User: The target is 8-oxo-dGTP diphosphatase from Micromonosporaceae, possibly a single domain of it.

Target sequence: MPISAYITGLRAHVGHDLLLLPGASGVVRDADGRILLLKRSDNGQWSLPAGMIDPGEQPADAALREIFEETGVVAEIERLGGVAMHGAQYPNGDRCEYLAVWFRCRAVGGEARPDGDESLEVGWFAPDELPEVGELTKLRIETTADPDSPPWFAQPGEAPAALGHKHGL

Starting binder: MLTREEKLEIAREVAREVVRRYKRKHPNFELNGARIKSIIEYIAYYLKNVYGVEFDDEAEEVVREVLREQ

All structures and binding outcomes here come from computer prediction, and none is measured in an experiment.

Does P27->I make this binder a weaker binder of the target?

Expert: Yes, it is predicted to be weaker, so the starting design stays. The binder's loop residue P27 only grazes target D117, yet with isoleucine the complex cannot be placed reliably. So faint a contact hardly explains the loss; proline's rigidity may help shape the loop.

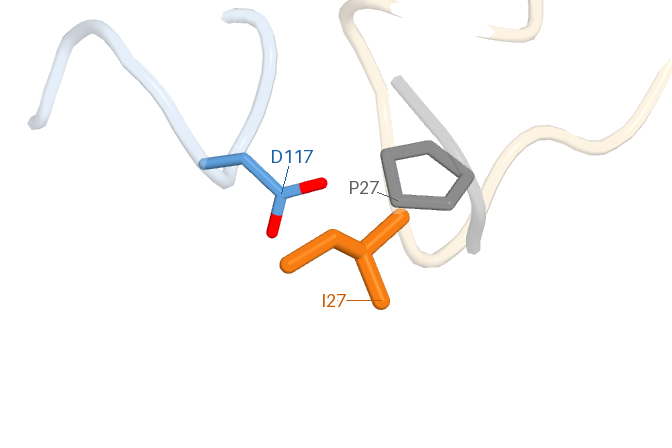
P27->I laid onto the earlier pose near D117, with the old side chain gray, the new one orange and target residues blue. Here and below, any dashes link polar atoms that lie close in one sampled model; the discussion ignores those that don't recur across predictions.

User: Does binding get worse or better with S38->V?

Expert: Much worse, most likely, and the swap is dropped. S38, in the binder's second helix, rests against target F68, while the valine candidate has no dependable binding mode. A branched, nonpolar side chain may fit this spot poorly.

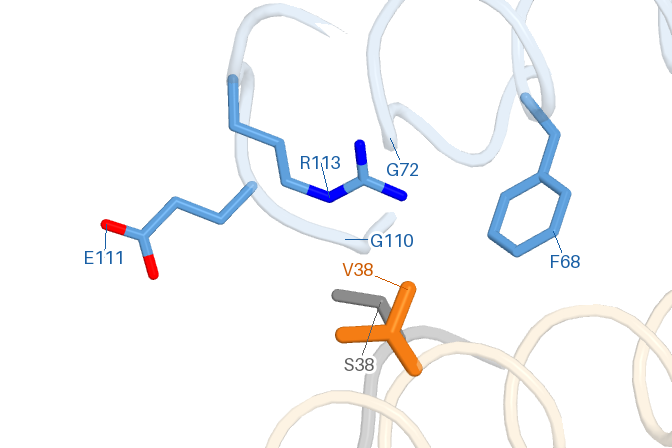
S38->V with target F68, G72 and E111.

User: Would you expect Y22->G to destabilise the complex?

Expert: Yes, the complex is likely destabilised, so Y22 stays. From the binder's first helix, its ring lies against target F68 and E69. With glycine the placement becomes uncertain, plausibly because it removes that surface and also loosens the helix.

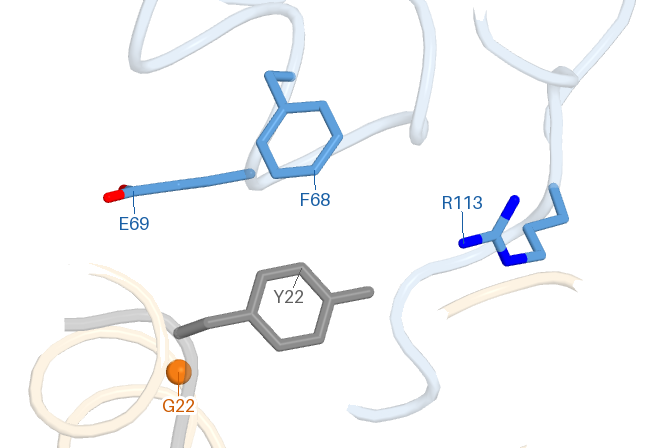
Y22->G with target F68 and E69.

User: Does S38->N strengthen or weaken the complex?

Expert: It is predicted to strengthen it, making this the best design so far. Where serine leaned on target F68, asparagine nestles against G72 and G110 and hydrogen-bonds to the backbone of G72 and E111. Its amide seems to suit these exposed loop backbones, to which valine's side chain could offer no hydrogen bond.

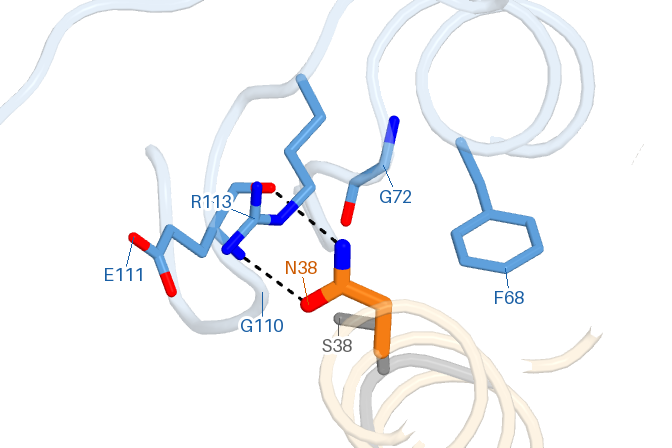
S38->N with target F68, G72, G110 and E111.

User: Does R21->Q improve affinity for the target?

Expert: No, predicted affinity drops, and R21 is kept. This first-helix arginine forms salt bridges with target D54 and E69, despite lying against the like-charged R65. Glutamine just brushes R65 and E69, so losing the pair of bridges may be what costs this design.

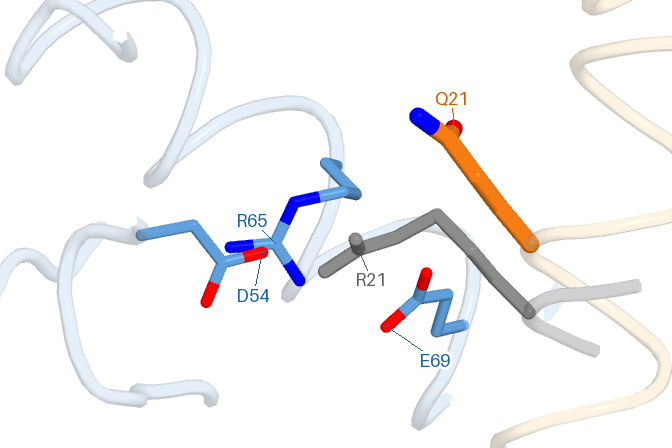
R21->Q with target D54, R65 and E69.

User: Sort Y45->F into one of three bins: stronger, weaker or no change.

Expert: No real change is predicted, so the swap is not adopted. The binder's Y45, in the second helix, covers target strand residues V74, E76 and V108 and hydrogen-bonds to E76. Phenylalanine covers the same residues without that bond, suggesting the hydroxyl is dispensable.

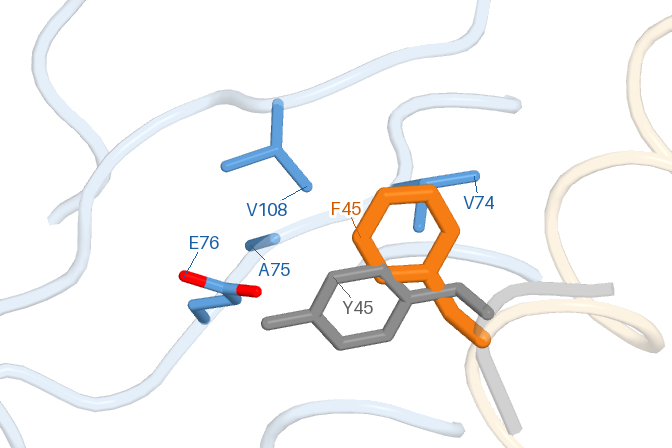
Y45->F with target V74, E76 and V108.

User: Does A34->Q make it a weaker binder?

Expert: No, predicted binding is about the same, and A34 remains. In the binder's second helix, alanine touches target R113, and glutamine reaches E111 as well. Extra contact with these charged loop residues appears to earn little.

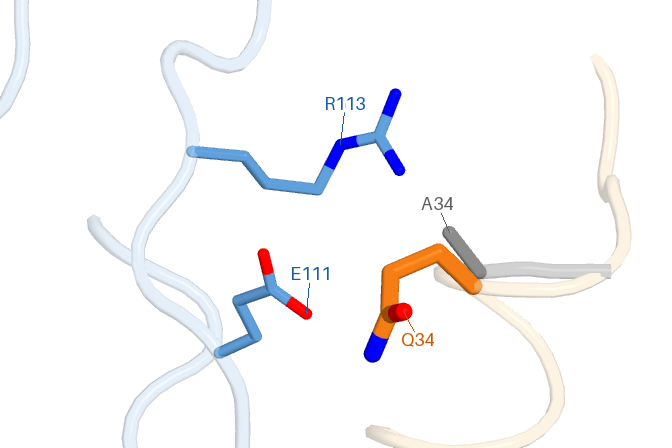
A34->Q with target E111 and R113.

User: Is binding worse or better with R24->H + I39->M + E41->A?

Expert: Most likely neither, and the set is left behind. The binder's R24, in the first helix, has no lasting target contact, and histidine only skims P2. In the second helix, M39 meets target F68 as isoleucine did, while A41 gives up glutamate's hydrogen bond to the G110 backbone and just grazes V74 and G110. The combination is tolerated, though small gains and losses could cancel.

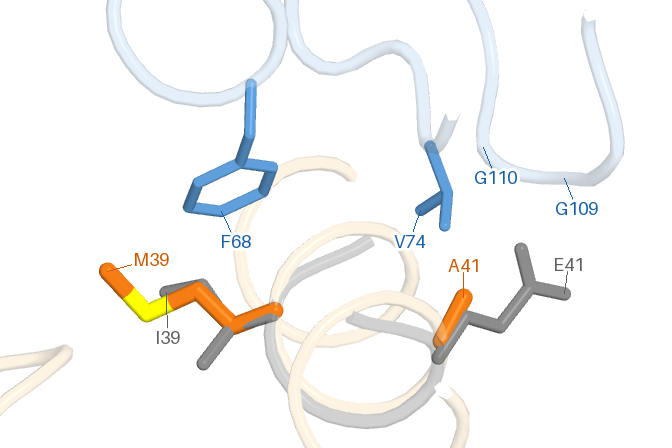
E41->A and I39->M with target F68, V74 and G110.

User: Would you expect I39->R to destabilise the complex?

Expert: Yes, it is likely destabilised severely, so I39 stays. Isoleucine makes a nonpolar contact with target F68, and arginine leaves no trustworthy arrangement of the two chains. Since methionine was tolerated in the previous combination, the trouble is probably arginine's charge or greater length at a hydrophobic contact.

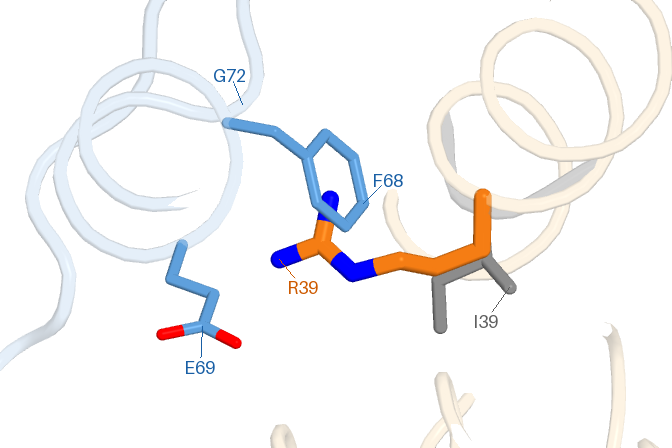
I39->R laid onto the earlier pose, with target F68, E69 and G72.

User: Does Y42->L strengthen or weaken the complex?

Expert: It weakens it in the prediction and is not kept. Leucine still reaches target F68 and V74 from the binder's second helix, as tyrosine does, and binder N38 gains contact with F68. However, binder K25 loses its salt bridge to target E70, and H26 its hydrogen bond to the E69 backbone. The large ring may help seat the binder so that its loop can engage.

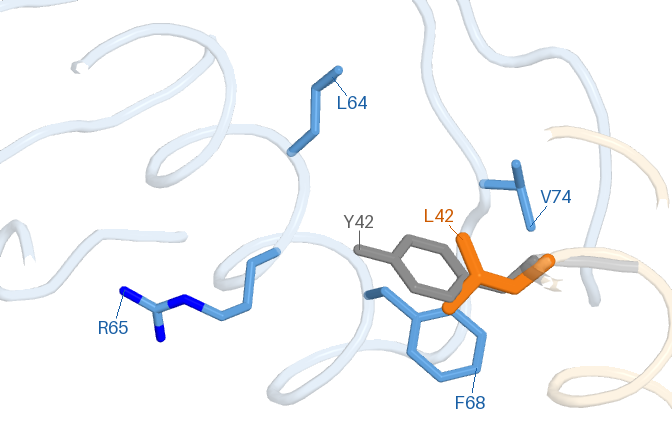
Y42->L with target F68 and V74.

User: Could you tell me whether Y42->H improves affinity?

Expert: No, predicted affinity drops sharply, and Y42 remains. Tyrosine's contacts with target F68 and V74 give way to an uncertain placement of the binder. Histidine is aromatic but smaller and more polar; taken with leucine, this suggests the site wants both size and hydrophobic surface.

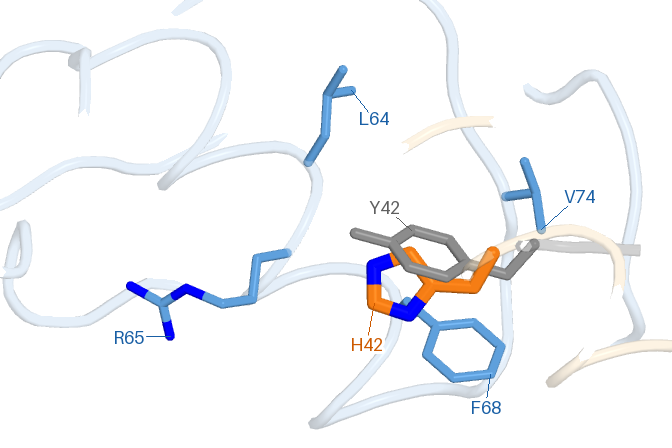
Y42->H with target L64, R65, F68 and V74.

User: Which bin does K25->Q + H26->R + E41->D belong in: stronger, weaker or no change?

Expert: Weaker, by a large predicted margin, so the set is discarded. In the binder's loop, K25 forms salt bridges with target E66, E69 and E70, and H26 hydrogen-bonds to the backbone of E69 and D115. Binder E41 bonds to the G110 backbone. The candidate yields no reliable complex. Removing lysine's charge is a plausible cause, but this result cannot single out one swap.

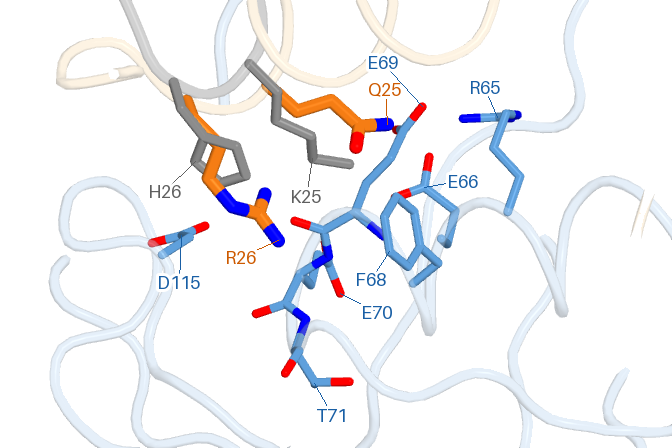
K25->Q and H26->R laid onto the earlier pose, with target E66, E69, E70 and D115.

User: Does R35->L + I39->M + V53->I make it a weaker binder?

Expert: No, a stronger one is predicted, and all three swaps join N38 in the best design so far. Position 35, in the binder's second helix, trades a faint touch on target D115 for one on R113. M39 keeps the contact with F68, and loop position 53 has no consistent target contact either way. These contacts do not explain the gain, and no swap can be credited alone.

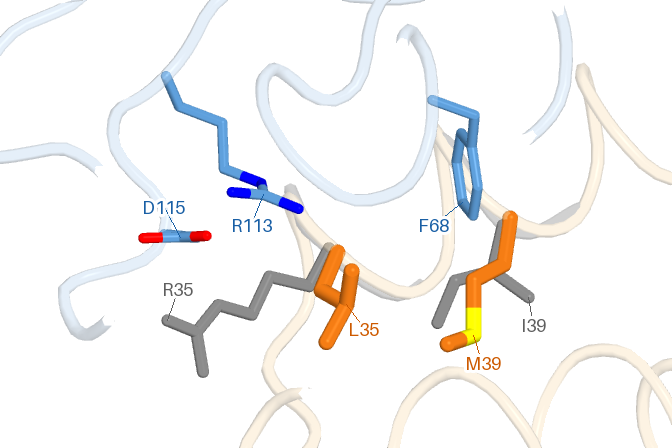
I39->M and R35->L with target F68, R113 and D115.

User: Does binding get worse or better with K25->Y?

Expert: Far worse, most likely, so K25 is retained. Although close to target R65, this binder lysine forms salt bridges with E66, E69, E70 and E118. Tyrosine rests against target P2 instead, and binder R24 loses a bridge to D54. New contacts from binder R21 to E69 and P27 to D117 do not compensate. The acidic cluster appears to need a positive partner.

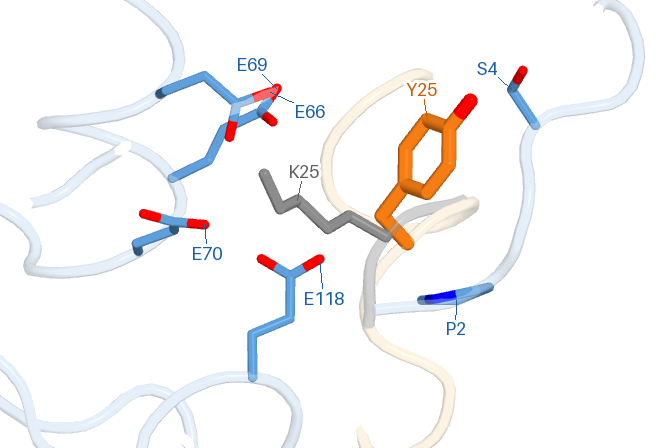
K25->Y with target P2, E66, E69, E70 and E118.

User: Would you expect R21->N to destabilise the complex?

Expert: No, stability likely stays about the same, and R21 is left in place. Here the binder's arginine bridges to target D54 and lies against R65, while asparagine only brushes R65 and E69. Glutamine may have cost more because arginine also bridged to E69 in that earlier design, though side chain and background both differ.

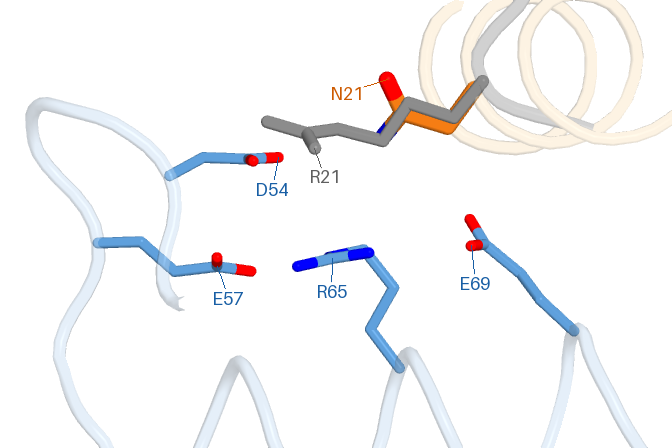
R21->N with target D54, R65 and E69.

User: Does R21->D strengthen or weaken the complex?

Expert: It is expected to weaken it, so R21 stays again. Aspartate gives up the bridge to target D54 and puts a negative charge near E69. Because the similarly sized, neutral asparagine is tolerated in this same design, repulsion is the likely reason.

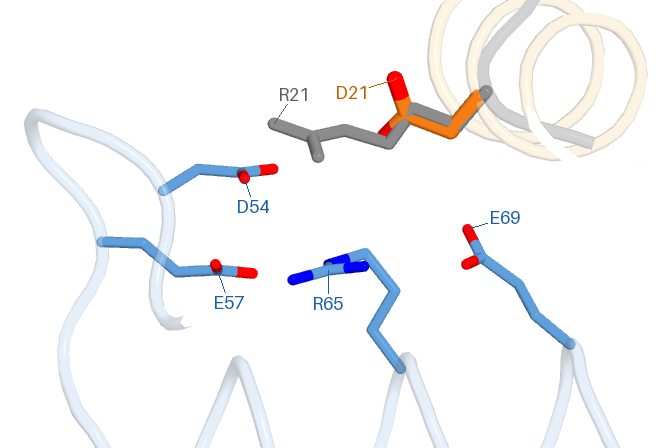
R21->D with target D54, R65 and E69.

User: Does H26->R improve affinity?

Expert: Yes, predicted affinity improves, and this becomes the best design so far. The binder's histidine hydrogen-bonds to target D115 and the E69 backbone. Arginine keeps the backbone bond, lies along E69, D115 and D117, and forms salt bridges with E69, D115 and E118. That apparently outweighs the close contacts lost between binder Y22 and target F68, and between K25 and E69 and E70. It also suggests that the earlier set containing R26 suffered from its other swaps or their combination.

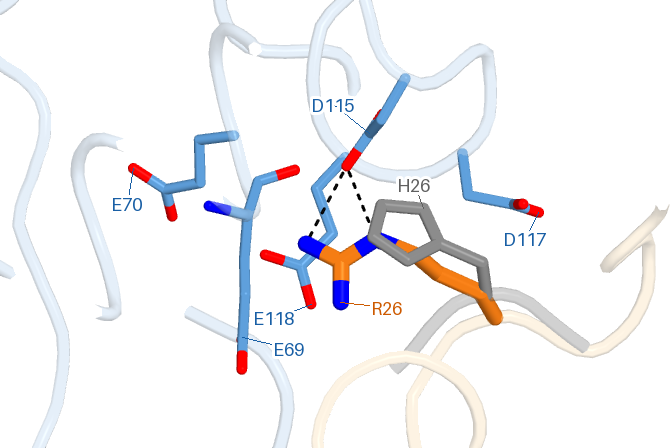
H26->R with target E69, D115, D117 and E118.

User: Sort F29->A + A34->Q + Y45->F: stronger, weaker or no change?

Expert: Essentially no change is predicted, so none is carried forward. Binder loop position 29 makes no lasting target contact either way. Q34 meets target E111 and R113, where alanine only skimmed R113, and F45 keeps V74 and V108 but lets go of E76. Elsewhere, binder E41 gains contact with target G109, while R21 loses its bridge to D54, R26 its close fit against D115, and N28 its hydrogen bond to D117. The result agrees with the neutral single swaps at 34 and 45.

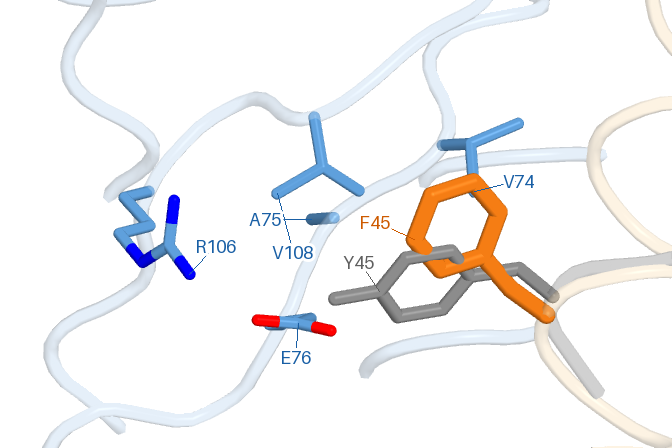
Y45->F with target V74, E76 and V108.

User: Which design is best overall, and what does this target want from a binder?

Expert: The best carries H26->R + R35->L + S38->N + I39->M + V53->I. It is predicted to bind far better than the start, with a confidently modelled interface.

Final binder: MLTREEKLEIAREVAREVVRRYKRKRPNFELNGALIKNMIEYIAYYLKNVYGIEFDDEAEEVVREVLREQ

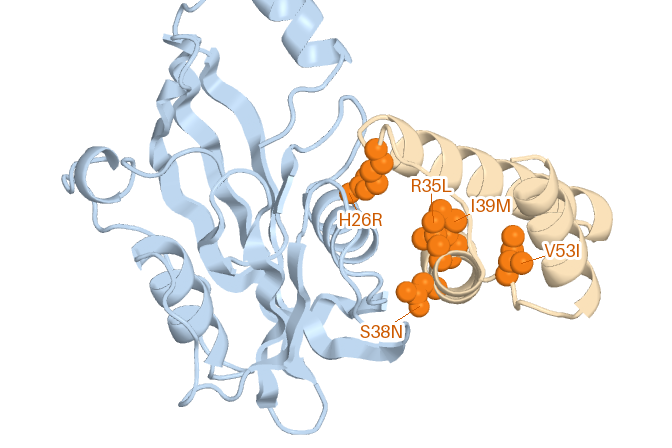
The whole final complex, with the target pale blue, the binder pale orange and side chains that differ from the start as orange spheres.

The predictions favor positive charge at binder positions 25 and 26, facing the target's acidic E66, E69, D115 and E118. They favor asparagine at 38 for hydrogen bonding to loop backbone at E111, methionine or isoleucine at 39 against F68, and tyrosine at 42 across F68 and V74. Tyrosine or phenylalanine at 45 serves equally against V74 and V108. Y22 and P27 are worth keeping, while position 21 is more flexible, taking arginine or asparagine.

The predictions argue most strongly against tyrosine at 25, valine at 38, arginine at 39 and histidine at 42. They also disfavor aspartate at 21 and, in the one background tried, glutamine there, along with glycine at 22, isoleucine at 27 and leucine at 42.